Designing a minibinder against flavodoxin

A tryptophan sits on a surface loop of this Bacillaceae flavodoxin, with other aromatic and acidic side chains nearby. That patch is the site for a 63-residue minibinder. Every structure and outcome here is a computational prediction, untested by experiment.

The target sequence: MSNFLVLYASVTGNTELMANAVVNYLKQYDHNHNVDIKEFDVDKINVRDLPNYDAVLLGVYTWTDGELPFEVEDFYDELDDIDMTGVACGVFGSGDQFYDVFCGAVDIMYERMEEIGAAMIPIKVKADLDPNEEEAKQCKELAESVIRTVSQMNVVL

The starting binder: DYERYVDLAEILIEVIEELLEMLRENEETGDEEEREWILRRLEENIEMLRHFVEVAIRLARNQ

Here is the predicted structure of the unmutated complex.
């Protein structure tokens, strides 16, 4: 039984739509998976719980300056204290192509999780406002890749 | 921080002004795809502006 966390920040609902899509694809592939879904500033999030999951999928929106959402900043800083070795991780999010730095928060979070040892899924799903059909396919591909990575890690062990 | 949210709100005001000017210019071309592109962004940026202003108001009241 694999334990997945989908954790996201959303204001206009676009990243939430992506998170819900990822959750649905994770559940479709194996009914024995446990999938927790949590939202920044809505649910209680203890960063020290992350290494207890087999995989963590992070959704972060980007608006204006390409930086992280305000509600994600303390979480980001607290990651210094943890080691994500053995945990698969993927990152996704929505932004607005009108701004110079498109979906920069996705890149920032991806690099952060990689730095602390997570096995990163190289698919970064970036949507311009609400996800279109191609971006929904990428959310599916992200979920599939995470499941394969977790399965491969379990076989070796 | 209060000042960060005021700054973000001011950026969004400038973006909304630019999008409105683009909408005026679009009336001359009549490009329907471009018009919908602009309108989607106006709706989203207005919602984000409301959010940043609401946060700024809350922080100002707690200073």
């Amino acid at each position: 039984m694999s334990n997945f966390l989908v954790l996201y920040a959303s204001v206009t609902g676009n990243t939430e739509l992506m998170a819900n899509a990822v959750v649905n694809y994770l559940k479709q592939y194996d009914h024995n998976h446990n999938v927790d879904i949590k939202e920044f500033d809505v649910d209680k999030i203890n960063v020290r719980d992350l290494p207890n999951y087999d995989a963590v999928l992070l959704g972060v929106y980007t608006w204006t300056d390409g930086e992280l959402p305000f509600e994600v900043e303390d979480f980001y800083d607290e990651l210094d204290d943890i080691d994500m070795t053995g945990v698969a991780c993927g990152v996704f999010g929505s932004g607005d192509q009108f701004y110079d730095v498109f979906c920069g928060a996705v890149d920032i979070m991806y690099e952060r999780m990689e730095e602390i040892g997570a096995a990163m899924i190289p698919i970064k799903v970036k949507a311009d406002l609400d996800p279109n059909e191609e971006e929904a396919k990428q959310c599916k591909e992200l979920a599939e890749s995470v499941i394969r990575t977790v399965s491969q890690m379990n076989v070796v062990l | 921080d209060y000042e960060r949210y005021v700054d973000l709100a001011e950026i969004l005001i400038e973006v909304i002004e630019e999008l409105l000017e683009m909408l005026r210019e679009n009336e001359e071309t009549g490009d329907e795809e471009e018009r919908e592109w602009i309108l989607r962004r106006l709706e989203e940026n207005i919602e984000m502006l409301r959010h940043f202003v609401e946060v700024a108001i809350r922080l100002a009241r707690n200073q």

The binder's first helix runs past target F70, T64 and F98, while its second faces target V11, T12, W63, D96 and the stretch from D128 to D130. Each round makes swaps in the binder and compares the result with the best design so far, initially the starting one.

How should Y5S+V15F+R40M rank in predicted binding? Below the starting design. Binder S5 still touches target F70, and F15 adds target T64 to its contacts with F98 and Y99. However, M40 cannot keep arginine's salt bridge to target D130, and binder N45 loses its hydrogen bond to target W63. Any of the swaps could be responsible, and none is kept.

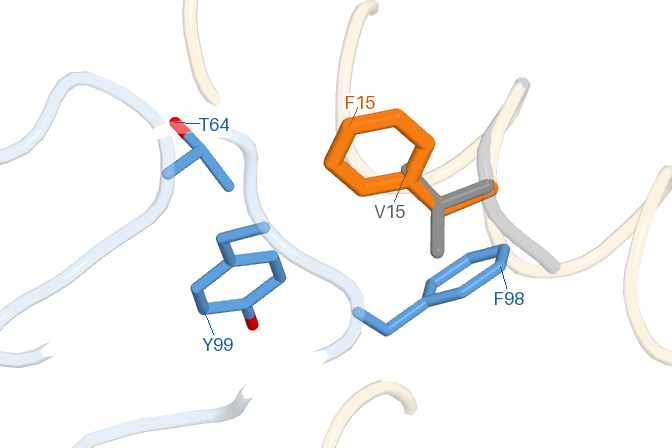
V15F near target T64, F98 and Y99, with the old side chain gray, the new one orange and target residues blue. Dashes in these pictures mark polar contacts in a single prediction; the text counts only contacts that most of the models share.

Is E18I+R41Y expected to hurt binding? Yes, badly, and no reliable complex emerges. Binder E18 originally rests on target F98, while R41 forms salt bridges with target D96 and D128. Losing a positive charge between those acids is a plausible cause, though the swaps are not tested separately.

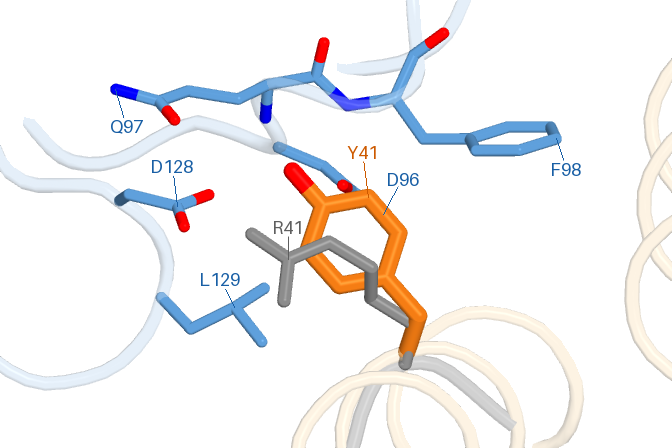
R41Y, overlaid on the earlier pose, with target D96, Q97, F98, D128 and L129.

Does V15A+L19A lose predicted affinity? Yes, a great deal, and the binder's placement becomes uncertain. Both original side chains lie against target F98, and binder V15 also meets target Y99. Shortening them together probably leaves too little nonpolar surface against these rings.

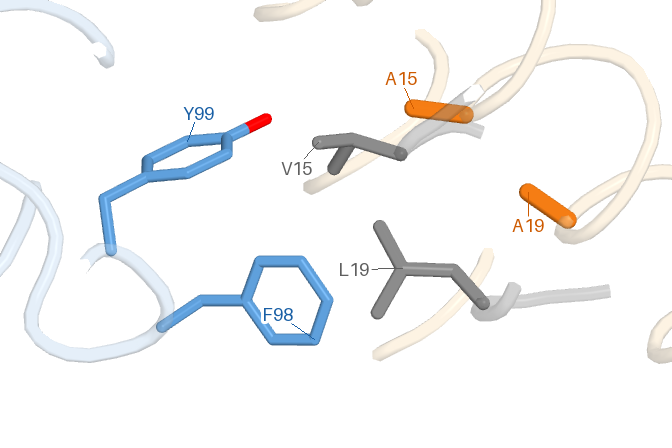
V15A+L19A beside target F98 and Y99.

Would you keep Y5L+R40N or drop it? Either way, predicted binding hardly shifts, so the starting design stays. Binder L5 takes over the contact with target F70. N40 gives up the salt bridge to target D130 and only grazes L129, while binder E44 sits near the like charge of D130. That salt bridge appears dispensable here.

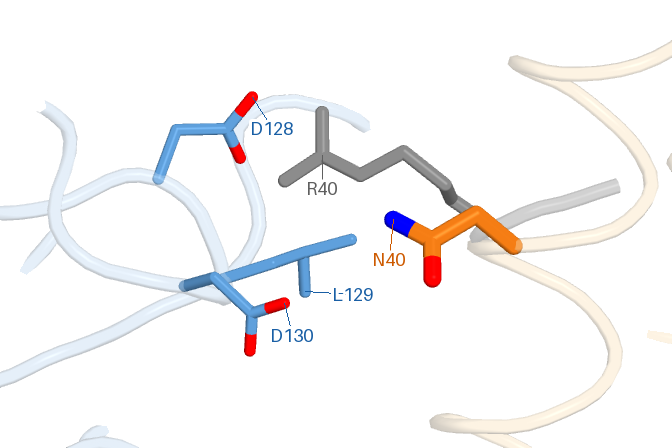
R40N beside target D128, L129 and D130.

Where does L8V+R40Y rank in the predictions? Level with the starting design, which stays. Binder position 8 trades target T64 for F70. Y40 lies against target L129 and D130 and hydrogen-bonds to the backbone of D130, which may make up for the missing salt bridge.

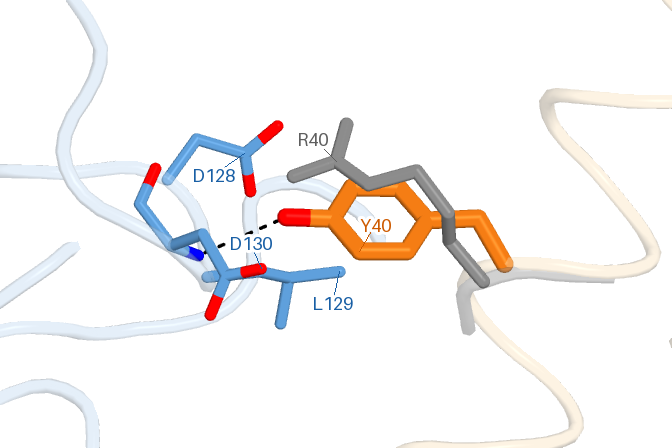
R40Y beside target D128, L129 and D130.

Before L8F+R41Y goes on an order sheet, is it predicted to hurt binding? Yes, severely, with no dependable binding pose. A bulky ring replaces the leucine against target T64, and tyrosine again replaces the arginine between target D96 and D128. Suspicion falls on R41Y, now shared by two failures, although L8F may contribute.

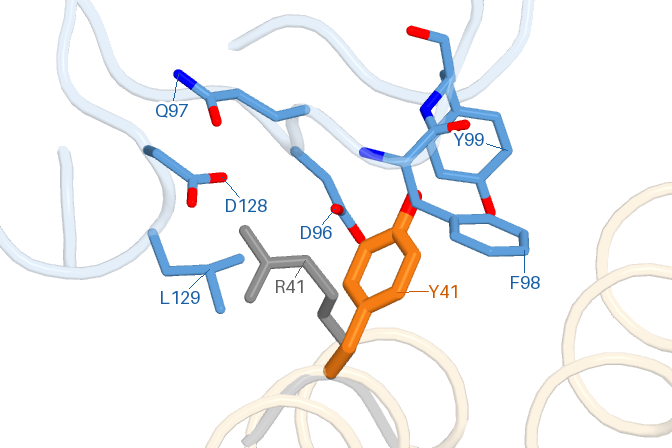
R41Y, overlaid on the earlier pose, with target D96, Q97, F98, Y99, D128 and L129.

Does R4L+V15F lose modelled affinity? Yes, heavily, and the complex can no longer be placed with confidence. Binder R4 forms a salt bridge with target E73 and a hydrogen bond to the backbone of target L68, and leucine can do neither. Since V15F still allows a pose in the first round, losing this polar anchor is the likelier cause.

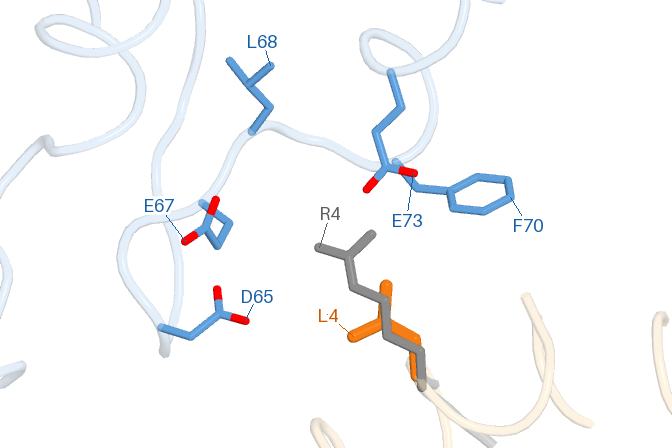
R4L, overlaid on the earlier pose, with target D65, E67, L68, F70 and E73.

Would you keep Y5M? Either way, computed binding is about the same, and it is not carried forward. Methionine lies against target F70 as tyrosine does, suggesting that this contact needs no aromatic ring from the binder.

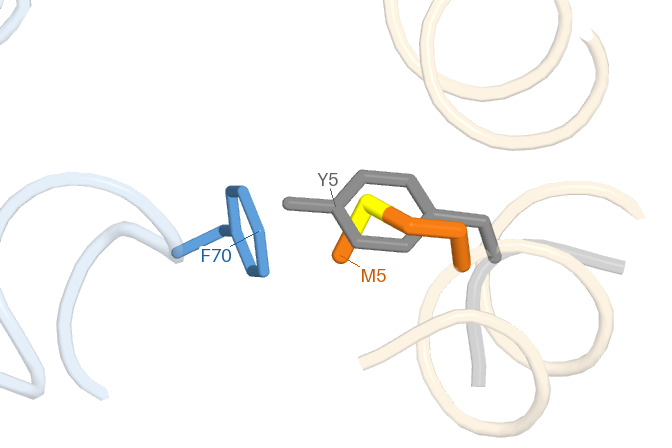
Y5M beside target F70.

How should R40V+R41N rank in predicted binding? Far below the starting design, with no trustworthy pose. The pair removes the binder's salt bridges to target D96, D128 and D130. Because other variants lose R40 at little cost, position 41 is the stronger suspect, and asparagine may be too short to serve there.

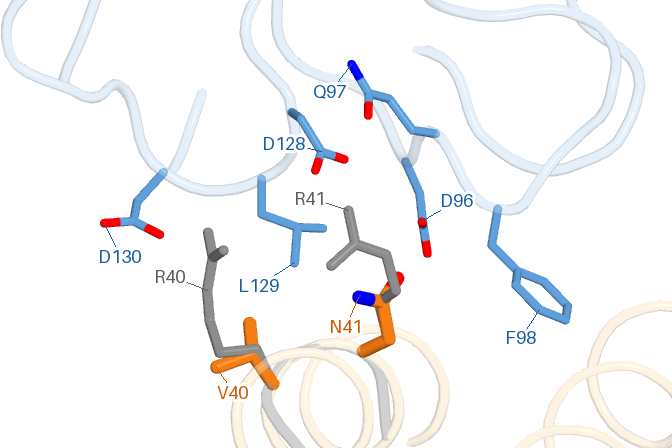
R40V+R41N, overlaid on the earlier pose, with target D96, Q97, F98, D128, L129 and D130.

Is E18V+E47Q expected to hurt binding? No, it is essentially neutral, and the starting design stays. Binder Q47 keeps the contact with target T12. V18 only brushes target F98, and binder M22 loses touch with that ring. Neither glutamate's charge seems necessary.

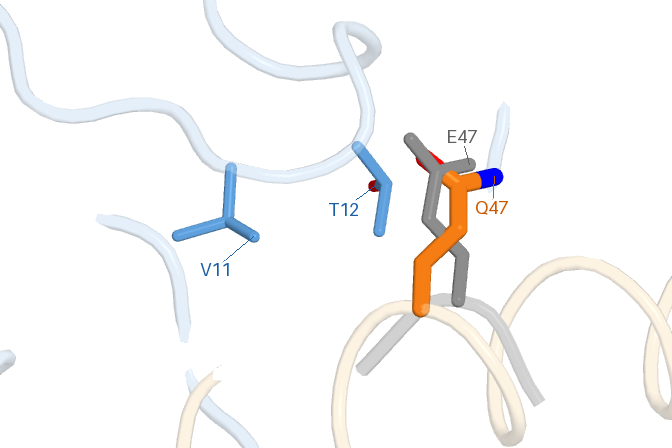
E47Q beside target V11 and T12.

Does H51F lose predicted affinity? No, affinity is preserved, but without a gain the swap is set aside. Phenylalanine meets target V11 as histidine does. Elsewhere, binder R4 and L8 pick up target F70 while some packing on target W63 and T64 disappears, so the changes may cancel.

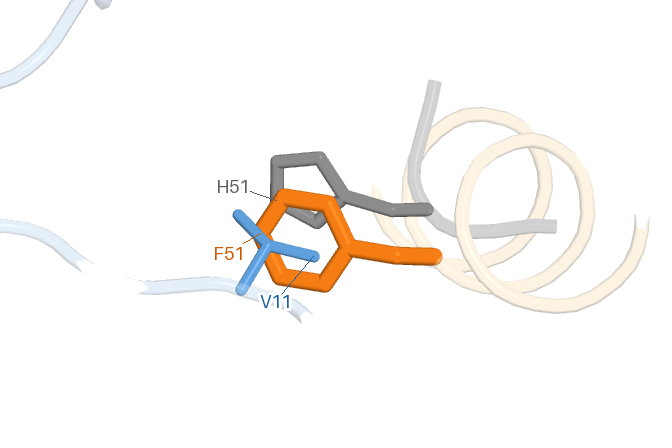
H51F beside target V11.

Would you keep R41L+E44F or drop it? Drop it, since predicted binding falls sharply and no convincing pose remains. Binder R41 pairs with target D96 and D128, and binder E44 hydrogen-bonds to target T12 and N14. Two nonpolar replacements probably leave this polar patch without partners.

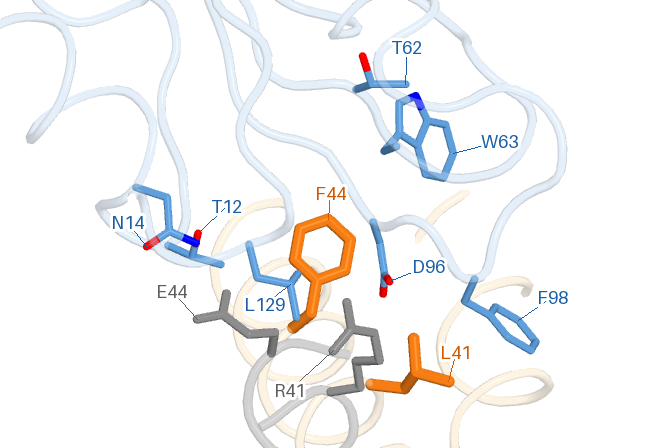
R41L+E44F, overlaid on the earlier pose, with target T12, N14, T62, W63, D96, F98 and L129.

Where does V15N rank in the predictions? Level with the starting design, so it is not adopted. Asparagine still touches target F98 and replaces valine's packing on target Y99 with a hydrogen bond. The binder apparently tolerates a small polar residue here.

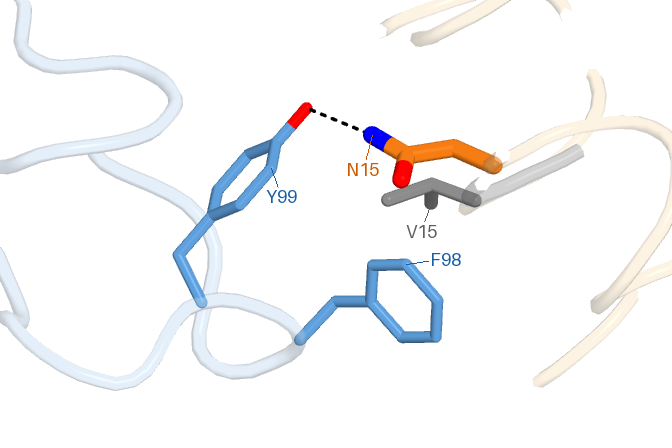
V15N beside target F98 and Y99.

Before ordering D1M+L8Q+E44H, should we expect it to hurt binding? No, it is predicted to help, and it becomes the best design so far. Binder M1 has no stable target contact, and Q8 meets target W63 where leucine meets T64. H44 gives up glutamate's hydrogen bonds to target T12 and N14 but packs against T12, D96 and L129. Removing a negative charge near the target's aspartates may help, although no single swap can take the credit.

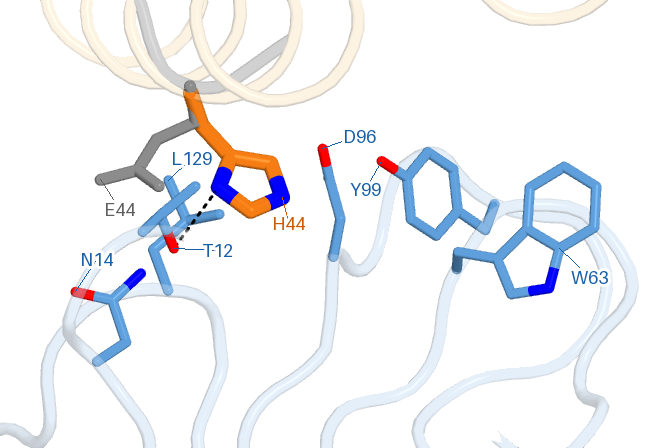
E44H among target T12, N14, W63, D96, Y99 and L129.

Does adding Y2W lose modelled affinity? No, affinity is about unchanged, and the swap is left out. Neither ring at binder position 2 makes lasting contact with the target, which probably explains the indifference.

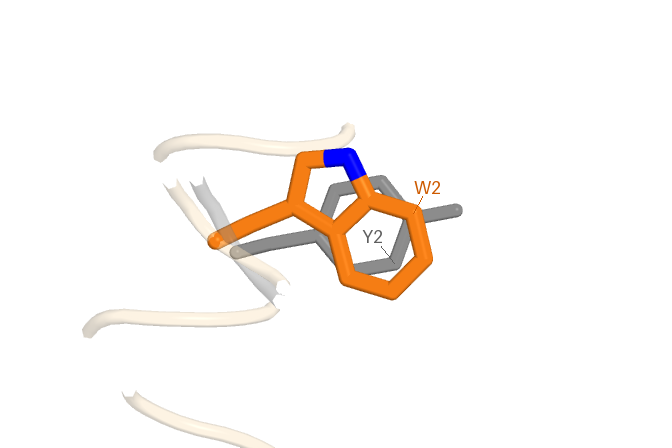
Y2W, with no target residue close enough to be drawn.

Would you keep H51V or drop it? Keep it, because predicted binding improves, making this the best design so far. Valine keeps the contact with target V11, a good nonpolar match. Binder R4 and Y5 now reach target W63, and binder M1 takes up target F70 as F52 leaves it. The smaller side chain may let the helices settle differently, which would fit the lack of gain from the larger phenylalanine earlier.

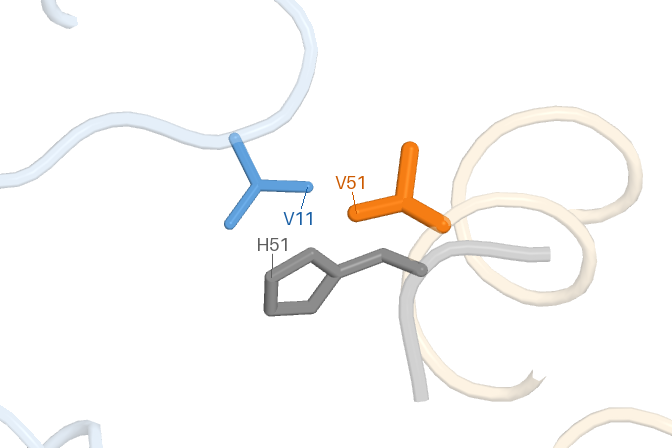
H51V beside target V11.

How should Q8Y+R40K rank in predicted binding? Far below the best design so far, so it is dropped. By now binder Q8 hydrogen-bonds to the side chain and backbone of target T64. Tyrosine loses those bonds while packing on target W63 and F70. Binder R40 has salt bridges and backbone hydrogen bonds to target D128 and D130, whereas lysine merely skims L129. Either loss could matter, and positive charge alone does not preserve arginine's contacts.

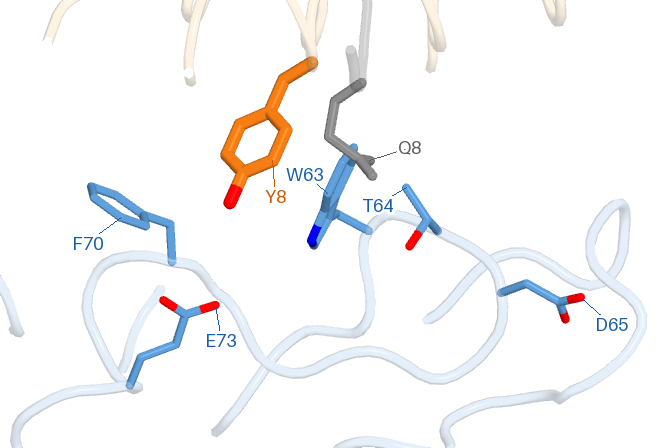
Q8Y among target W63, T64, D65, F70 and E73.

Is V15A+R41H expected to hurt binding? No, it helps in the prediction, and both swaps are carried forward. Binder A15 still touches target F98 and Y99, which points to L19A, or the combined trimming, as the trouble in the third round. H41 replaces arginine's salt bridges with a hydrogen bond to target D128 and stays against L129. Binder Q8 gains packing on target T64, and binder W37 on target Q97. Arginine is therefore not essential at 41 in this background, though the benefit cannot be assigned to either swap.

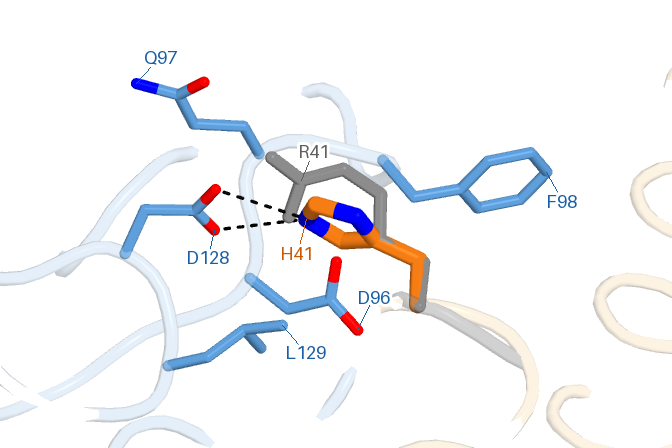
R41H among target D96, Q97, F98, D128 and L129.

The best design overall carries D1M+L8Q+V15A+R41H+E44H+H51V. It is predicted to bind far better than the starting design, with a confidently modelled interface.

Its sequence: MYERYVDQAEILIEAIEELLEMLRENEETGDEEEREWILRHLEHNIEMLRVFVEVAIRLARNQ

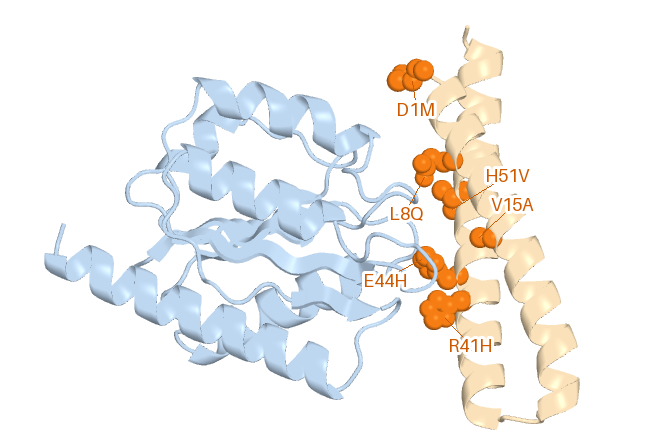
The whole final complex, with the target pale blue, the binder pale orange and side chains that differ from the start as orange spheres.

Against the target's acidic patch around D96 and D128, the predictions favor side chains that can reach in and donate hydrogen bonds. Binder H41 bonds to target D128, H44 and N45 to target D96, and R40 pairs with target D130. Position 41 looks the most selective: arginine and histidine are accommodated, while every variant with tyrosine, asparagine or leucine fares very poorly, always alongside another swap. Position 40 is forgiving early on, but its arginine is worth keeping in the later design.

Around target W63, T64 and E73, the predictions favor arginine at binder position 4 for its salt bridge and glutamine at 8 for its hydrogen bonds. Aromatic rings at 8 appear only in poor variants. Target F98 and Y99 are suited by a small residue at binder position 15, with L19 and W37 covering F98, and target V11 by binder M48 and a compact valine at 51. Binder positions 2, 5, 18 and 47 appear to leave some freedom. The changes to avoid, on these predictions, are trimming 15 and 19 together and putting nonpolar side chains in place of the polar anchors at 4 and 41.